A binder for the DUF982 domain-containing protein from Bradyrhizobium faces a site of mixed chemistry. The mostly helical surface offers small alanines, larger hydrophobic side chains, glutamines and charges of both signs, so covering its nonpolar parts also means accommodating their polar neighbours.

Target sequence: MGWSAPFDTPIALPGRRELVTLRDAGAYIAALPTATQHRTEWQAAAEALLLVAEGGGDPMLARIGMMRALNAGKPAPVAEPRRKRARTYRLIR

Starting minibinder, 67 residues: MTKEERRERRFREYKRLAELMLKSGKLPDKGLELFLRAMLAYVYGNIEDIKIEDIKSFIPPEILAAQ

Predicted starting complex, target first:
């Protein structure tokens, strides 16, 4: 029911993996190293997943939490795709 | 043992059980839910409110017996 809900757009992971549903995202978090699971961003992602899956919210809210957590563990993205950057600014509002 | 050591050991048990569910290809939604709640409860200090037996009830007995 709630855990079967798909994200509007699958979450892309390194290595050609994708997270398609809330369940996929939850399983990904469950497989993370313990130290990562305790980080604030992953705590927030897990909380958002639970709220949406159980409370019936928009999966986009959980997607946002997942993306914040995935990006927080990385160095700041290199501003390499100049074409992408210009259009991304308009798309990521 | 100290309260902190007991909390840490309990979380390790929850994580081992979650890994068993993931490896078996059987990840029932309620088991996933309980693990994520244990993950949040560990940081907030309430992990003892989530019982390990509840999580075990969602793991197939043959998987539990193999450990």
């Amino acid at each position: 029911m709630g855990w079967s809900a798909p994200f509007d757009t699958p979450i892309a992971l390194p290595g050609r993996r994708e997270l398609v549903t809330l369940r996929d995202a939850g399983a990904y978090i469950a497989a993370l190293p313990t130290a990562t699971q305790h980080r604030t961003e992953w705590q927030a992602a897990a909380e958002a997943l639970l709220l949406v899956a159980e409370g019936g919210g928009d999966p986009m809210l959980a997607r946002i939490g997942m993306m914040r957590a995935l990006n927080a563990g990385k160095p700041a993205p290199v501003a390499e795709p100049r074409r992408k950057r210009a259009r991304t600014y308009r798309l990521i509002r | 043992m100290t309260k902190e050591e007991r909390r840490e050991r309990r979380f390790r048990e929850y994580k081992r059980l979650a890994e068993l569910m993931l490896k078996s290809g059987k990840l029932p939604d309620k088991g996933l839910e309980l693990f994520l709640r244990a993950m949040l409860a560990y940081v907030y200090g309430n992990i003892e409110d989530i019982k390990i037996e509840d999580i075990k009830s969602f793991i197939p007995p043959e998987i539990l017996a193999a450990q």

Structures and outcomes here are computed, not measured: each effect reflects how a model rates the interface it predicts.

The binder starts with Phe11, Lys15 and Leu22 of its first helix facing the target, along with much of its second helix from Asp29 onward. Each mutant is made from the current lead, the best design so far, and compared with it.

What does L22Q do in the binder's first helix?

Prediction: It is predicted to impair binding. Binder Leu22 rests against the target's Ala27, Ala30 and Ala31, whereas glutamine trades that packing for a hydrogen bond to the Ala27 backbone. A patch of methyl groups probably suits a hydrocarbon better than an amide.

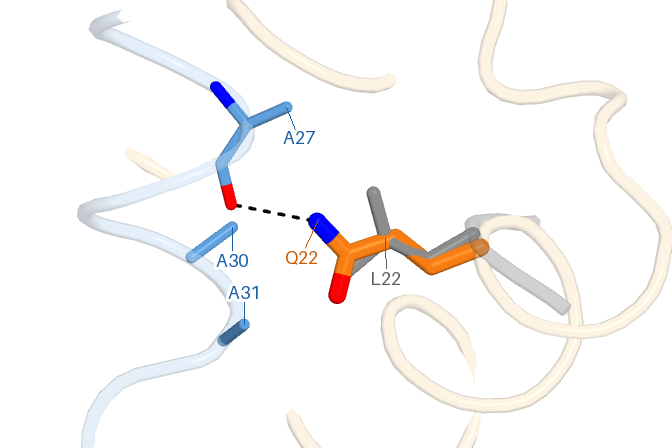
L22Q beside target Ala27, Ala30 and Ala31, with the old side chain gray, the new one orange and the target's residues blue. Each close-up shows one of several predicted models, with close polar atoms joined by dashes; the description keeps to bonds found in a majority of the models.

How does F11R fare, earlier in the same helix?

Prediction: The mutant scores far below the current lead. Binder Phe11 lies against target Thr34 and His38, and with arginine the binder cannot be placed reliably. A flexible, charged side chain is probably a poor substitute for the ring's flat nonpolar face.

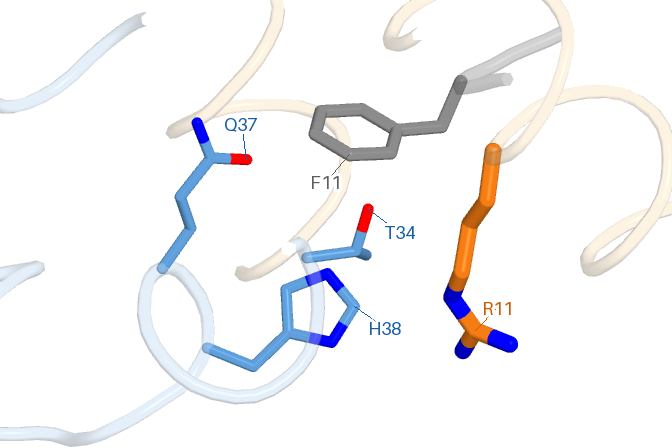
F11R with target Thr34, Gln37 and His38.

What follows from Y14H, also in the first helix?

Prediction: It is predicted to improve binding, and His14 is carried forward. Neither ring has a lasting contact with the target. Next door, binder Lys15 moves its packing from target Thr34 to Gln37, but the contacts do not establish why the design benefits.

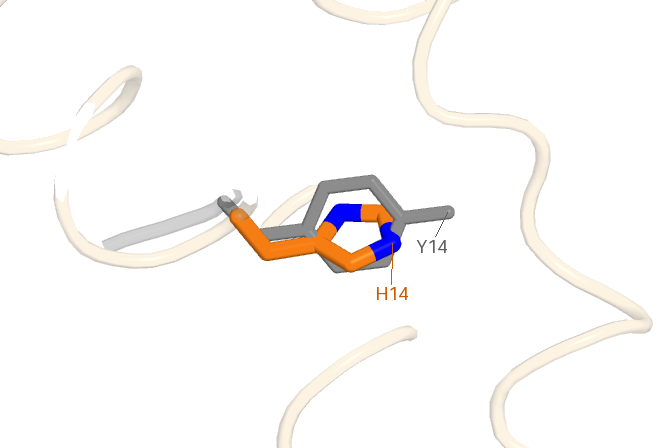
Y14H, with no target residue near enough to draw.

What happens when K30E, L40V and V43G are combined in the second helix?

Prediction: The predicted effect is strongly negative. In the current lead, binder Leu40 meets target Gln43 and Glu47, binder Val43 meets target His38 and Gln43, and binder Lys30 has no regular partner. The mutant has no dependable placement. Trimming two neighbouring hydrophobic side chains may remove too much packing, though no mutation is tested alone.

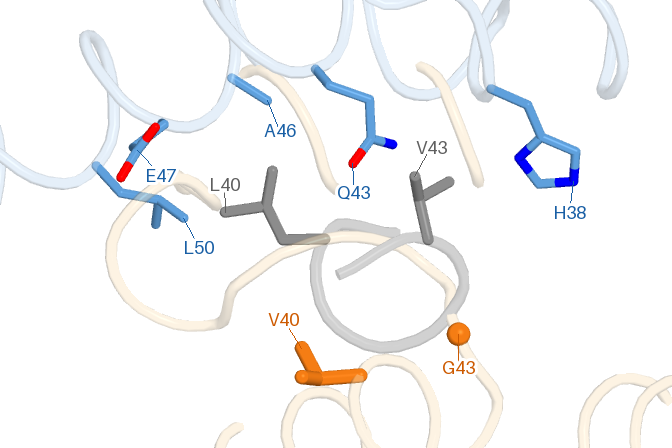
L40V and V43G laid onto the earlier pose, near target His38, Gln43 and Glu47.

How does the first helix respond to R12Q?

Prediction: This mutant is predicted to bind more weakly. Binder Arg12 has no persistent target contact, while Gln12 hydrogen bonds to target Thr34, and binder Lys15 shifts its packing from target Gln37 back to Thr34. The new bond may not repay the cost of taking polar groups out of water.

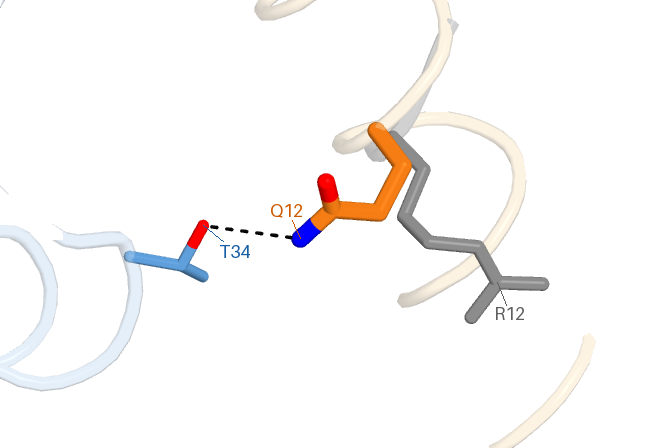
R12Q beside target Thr34.

What comes of making K15T, F35A, R37Y and V43I together?

Prediction: The set is predicted to be very harmful. Binder Lys15 hydrogen bonds to the target's Leu32 backbone and Gln37, and binder Phe35 covers target Ala30 and Gln37. Binder Arg37 forms a salt bridge with target Glu54, while binder Val43 touches target His38 and Gln43. No trustworthy complex emerges for the mutant, plausibly because reach, aromatic surface and charge are lost at once.

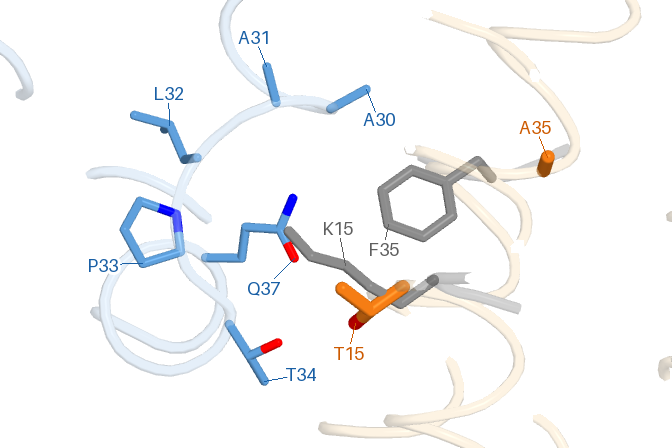
K15T and F35A laid onto the earlier pose, near target Ala30, Leu32 and Gln37.

Where do K30E, L40I, V43K and N46T leave the design?

Prediction: It scores far below the current lead. The binder shifts: its Ile40 only grazes target Leu51, and its Lys43 lies against that leucine instead of target His38 and Gln43. Binder Met39 loses its backbone hydrogen bond to target Gln43, while binder positions 30 and 46 still lack stable contacts. Replacing a compact valine with a long, charged lysine may contribute to the displacement.

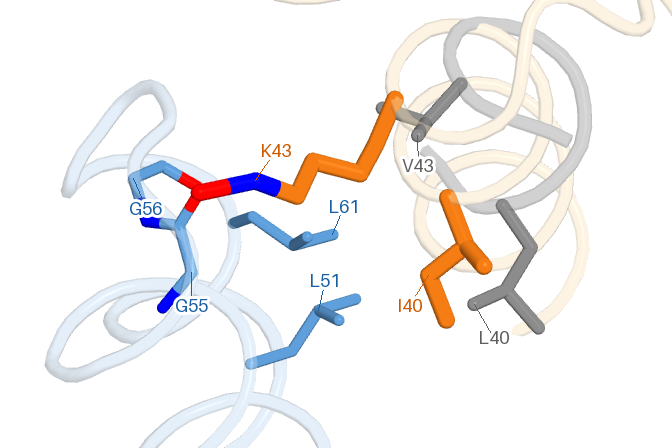
L40I and V43K near target Leu51, Gly55, Gly56 and Leu61, with the old binder laid onto the new pose.

What is the effect of F11Y, K15R, L22V and Y42F?

Prediction: Together they are predicted to impair binding. Binder Tyr11 keeps the ring's packing and adds a hydrogen bond to target Gln37, binder Arg15 adds one to target Thr34, and binder Phe42 stays against target His38. The shorter binder Val22, however, scarcely reaches target Ala27 and Ala30. Uncovering these alanines may outweigh the new bonds, which would agree with L22Q.

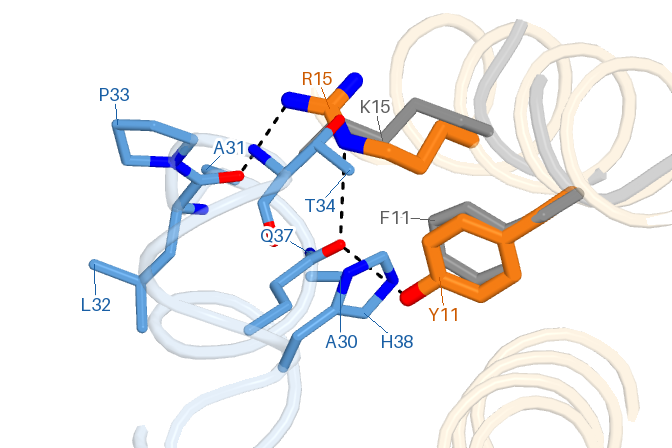
K15R and F11Y with target Leu32, Thr34, Gln37 and His38.

How do R7E, K30E, G31A and L40V fare as a group?

Prediction: The mutant is predicted to bind more tightly and becomes the current lead, with all four mutations. Binder Val40 keeps leucine's contact with target Glu47 but not with Gln43, and the other mutated positions make no sustained contact before or after. Binder Glu33 leaves target Leu50 and gains packing and a hydrogen bond with target Trp3.

Alanine favors a helix more than glycine does, so G31A might steady the second helix, but its share is unknown. Since K30E and L40V are accommodated here, V43G becomes the likeliest cause of their earlier poor showing in its company.

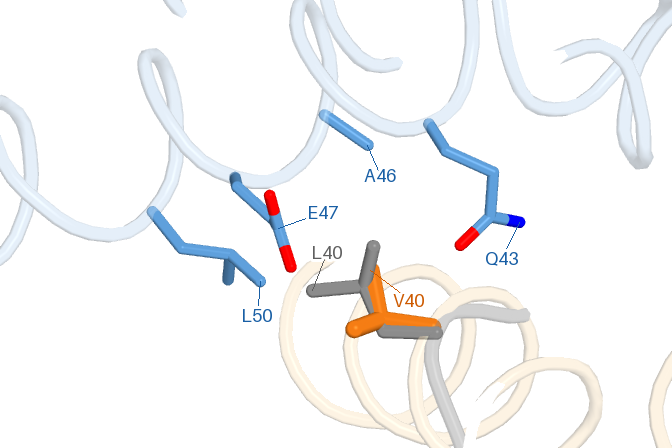
L40V with target Gln43, Ala46, Glu47 and Leu50.

What does L36W do in the middle of the second helix?

Prediction: It is predicted to impair binding severely. Binder Leu36 nestles among target Trp3, Ile29 and Leu50, and with tryptophan the model finds no convincing arrangement. Both side chains are hydrophobic, so the probable difficulty is fitting a broad, rigid indole into a space suited to leucine.

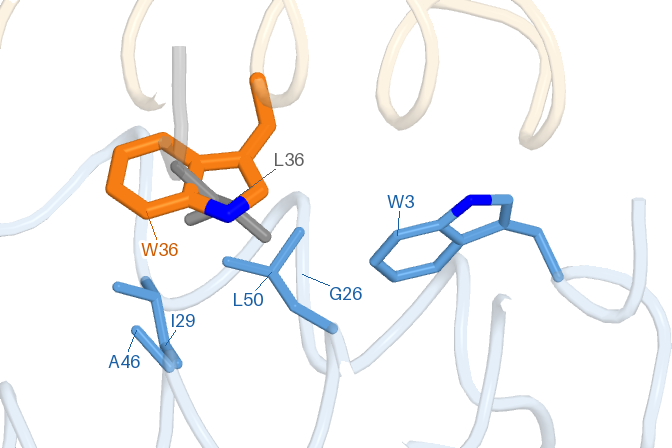
L36W laid onto the earlier pose, among target Trp3, Ile29 and Leu50.

What happens with F11Y, E33I, F35Y and R37L?

Prediction: The predicted effect is large and negative. The mutant's position on the target is uncertain, but isoleucine cannot reproduce the hydrogen bond from binder Glu33 to target Trp3, nor leucine the salt bridge from binder Arg37 to target Glu54. The binder's rings at 11 and 35, previously against target His38 and Ala30 respectively, also gain hydroxyls that need room and partners. Any of these changes could contribute.

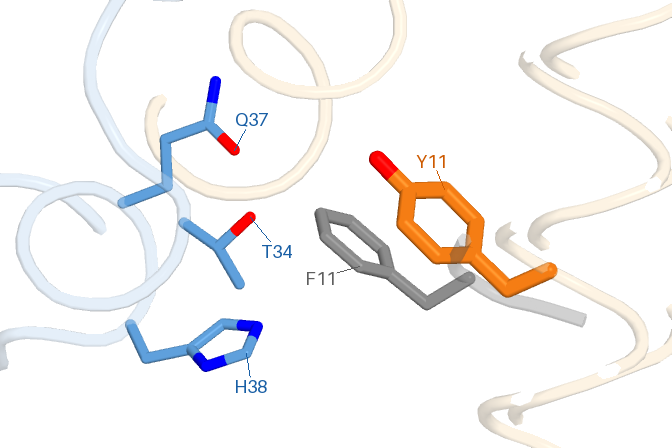
F11Y laid onto the earlier pose, near target Thr34, Gln37 and His38.

How does the second helix take A31G, L32Y and A38I?

Prediction: This mutant is predicted to bind much more weakly. Binder Leu32 fits against target Trp3, Arg23 and Gly26, whereas the two binder alanines have no consistent target partners. No reliable pose remains. Tyrosine may be too bulky for so close an approach, or the other mutations may disturb the binder's own fold.

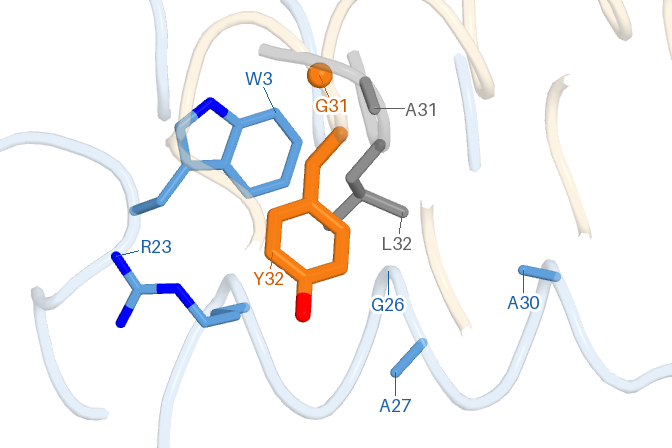
L32Y and A31G with target Trp3, Arg23 and Gly26.

What results from F11K, K15S, L32S and V40I?

Prediction: The combination scores far below the current lead. It removes the binder ring that meets target Thr34 and His38, shortens the side chain that reaches target Gln37, and puts a small polar serine where leucine meets target Trp3. It also enlarges the binder valine beside target Glu47. Lost packing is a reasonable explanation, although the new contacts cannot be modelled with confidence.

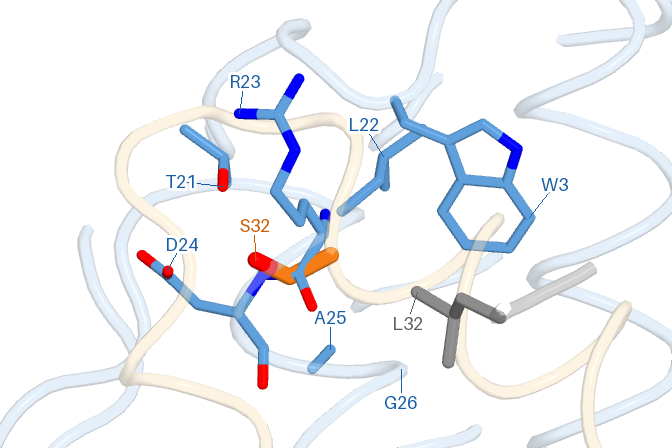
L32S laid onto the earlier pose, near target Trp3, Arg23 and Gly26.

What about Y44V, at the end of the second helix?

Prediction: It is predicted to be harmless but no real gain, so the current lead stays. Binder Tyr44 leans on target Glu47 and hydrogen bonds to it, while valine makes no lasting contact. Binder Glu33 also loses its hydrogen bond to target Trp3. These interactions appear dispensable in this setting.

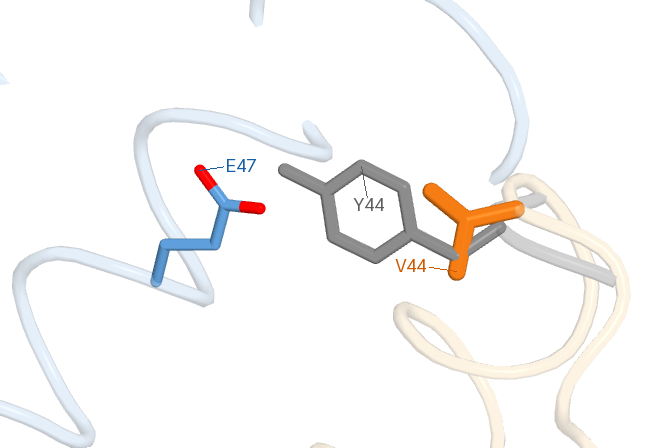
Y44V beside target Glu47.

How do F11M, L22I, F35L and M39Q affect the design?

Prediction: They are predicted to be very harmful. Binder Met11 only brushes the target, Ile22 keeps target Ala31 but loses Ala30, and binder Leu35 no longer makes firm contact. Binder Met39 lies against target Ile29, Gln37 and Trp42, whereas its glutamine replacement engages only Gln37. Thinner hydrophobic packing across both helices probably accounts for the drop.

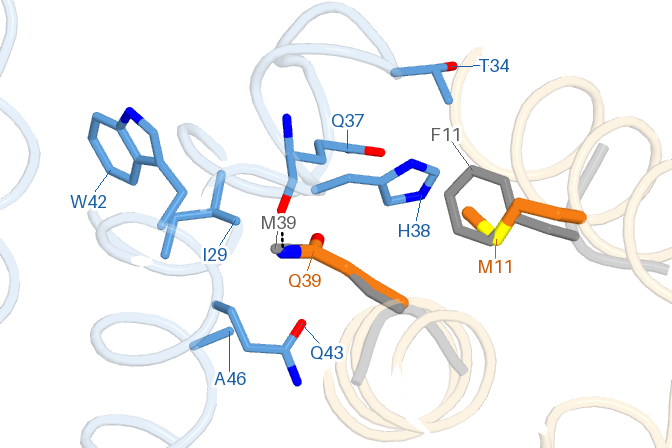
M39Q and F11M with target Ile29, Gln37, His38 and Trp42.

What do R10M, Y44K and I63V do together?

Prediction: They are predicted to be helpful, and all three enter the current lead. Binder Lys44 forms a salt bridge with target Glu47 in place of tyrosine's hydrogen bond and packing. Binder positions 10 and 63 have no regular target contact in either form. The charge pair is the most direct explanation, particularly as valine at 44 changes little, but indirect help from the other mutations remains possible.

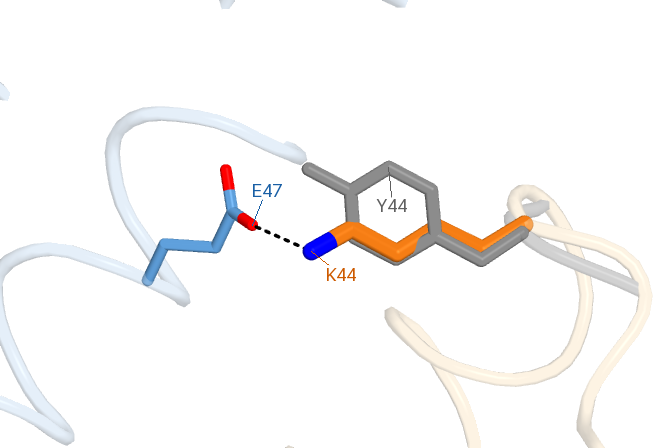
Y44K beside target Glu47.

What follows from K15Y in the first helix?

Prediction: The mutant is predicted to bind far more weakly. Binder Lys15 runs along target Thr34 and hydrogen bonds to the target's Leu32 backbone and Gln37. With tyrosine, the binder has no well-defined placement. A rigid ring probably cannot imitate a flexible chain whose ammonium tip donates hydrogen bonds in several directions.

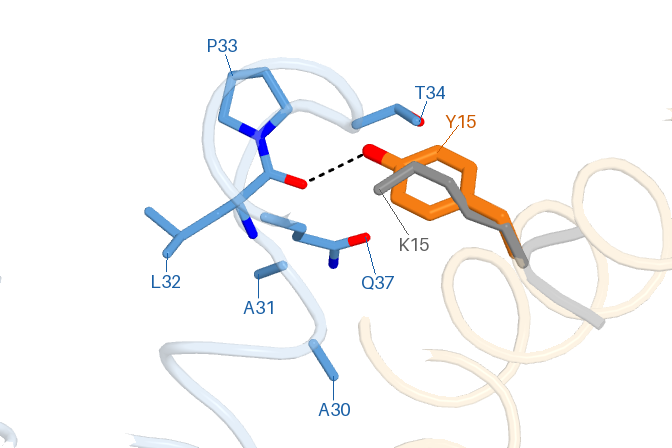
K15Y with target Leu32, Thr34 and Gln37.

How does a mutant carrying K15L, F35L, M39Y and Y42N compare?

Prediction: It scores far below the current lead. Binder position 15 loses its hydrogen bond donor, and positions 35 and 42 lose the rings that meet target Ala30 and His38, respectively. A stiff tyrosine replaces the adaptable binder methionine beside target Ile29 and Trp42. Each change is a plausible liability, but the complex is too uncertain to separate them.

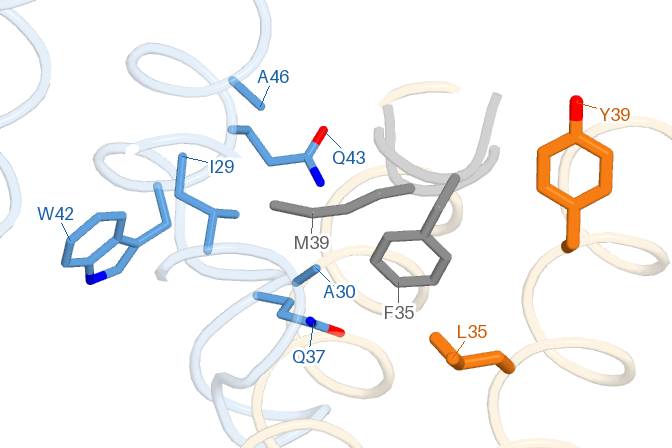
M39Y and F35L laid onto the earlier pose, near target Ile29, Ala30, Gln37 and Trp42.

What is the outcome of E33D, F35I, L36M and V43M?

Prediction: The predicted effect is strongly negative. In the current lead, binder Glu33 and Leu36 both touch target Trp3, binder Phe35 covers target Ala30 and Gln37, and binder Val43 meets target His38 and Gln43. The mutant preserves charge and hydrophobic character yet yields no credible pose, suggesting that length and shape matter somewhere in this group.

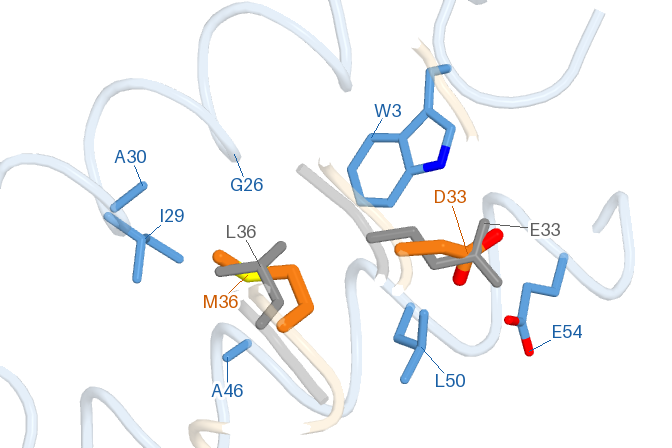
L36M and E33D with target Trp3, Ile29, Leu50 and Glu54.

The best design overall carries R7E, R10M, Y14H, K30E, G31A, L40V, Y44K and I63V. It scores far above the starting design, and its interface is predicted with confidence.

Final sequence: MTKEEREERMFREHKRLAELMLKSGKLPDEALELFLRAMVAYVKGNIEDIKIEDIKSFIPPEVLAAQ

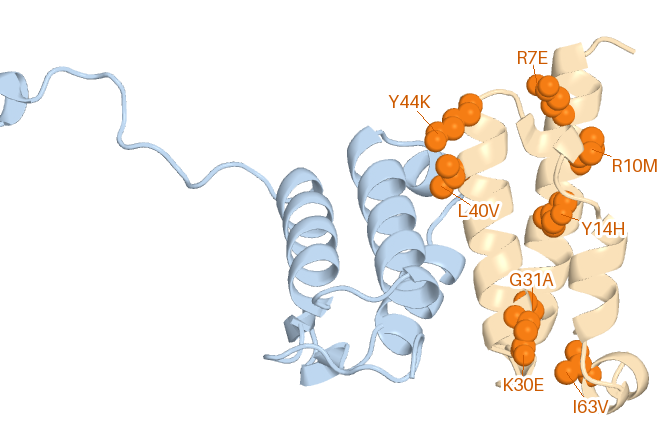
The whole final complex, with the target pale blue, the binder pale orange and side chains that differ from the start as orange spheres.

On the binder's first helix, the predictions favor an aromatic ring at 11 against target Thr34 and His38, a flexible donor such as lysine at 15 for the target's Leu32 backbone and Gln37, and leucine at 22 over the target's alanines. On its second helix, they favor leucine at 36 among target Trp3, Ile29 and Leu50. Binder Leu32, Phe35, Met39 and Val43 extend that hydrophobic face, though their support comes only from combined mutations.

Around this face, the favored design pairs binder Asp29 with target Arg23, binder Arg37 with target Glu54, and binder Lys44 with target Glu47. The predictions argue against crowding binder position 36, putting a charge at 11 or a ring at 15, and giving up close nonpolar packing for the sake of an extra hydrogen bond.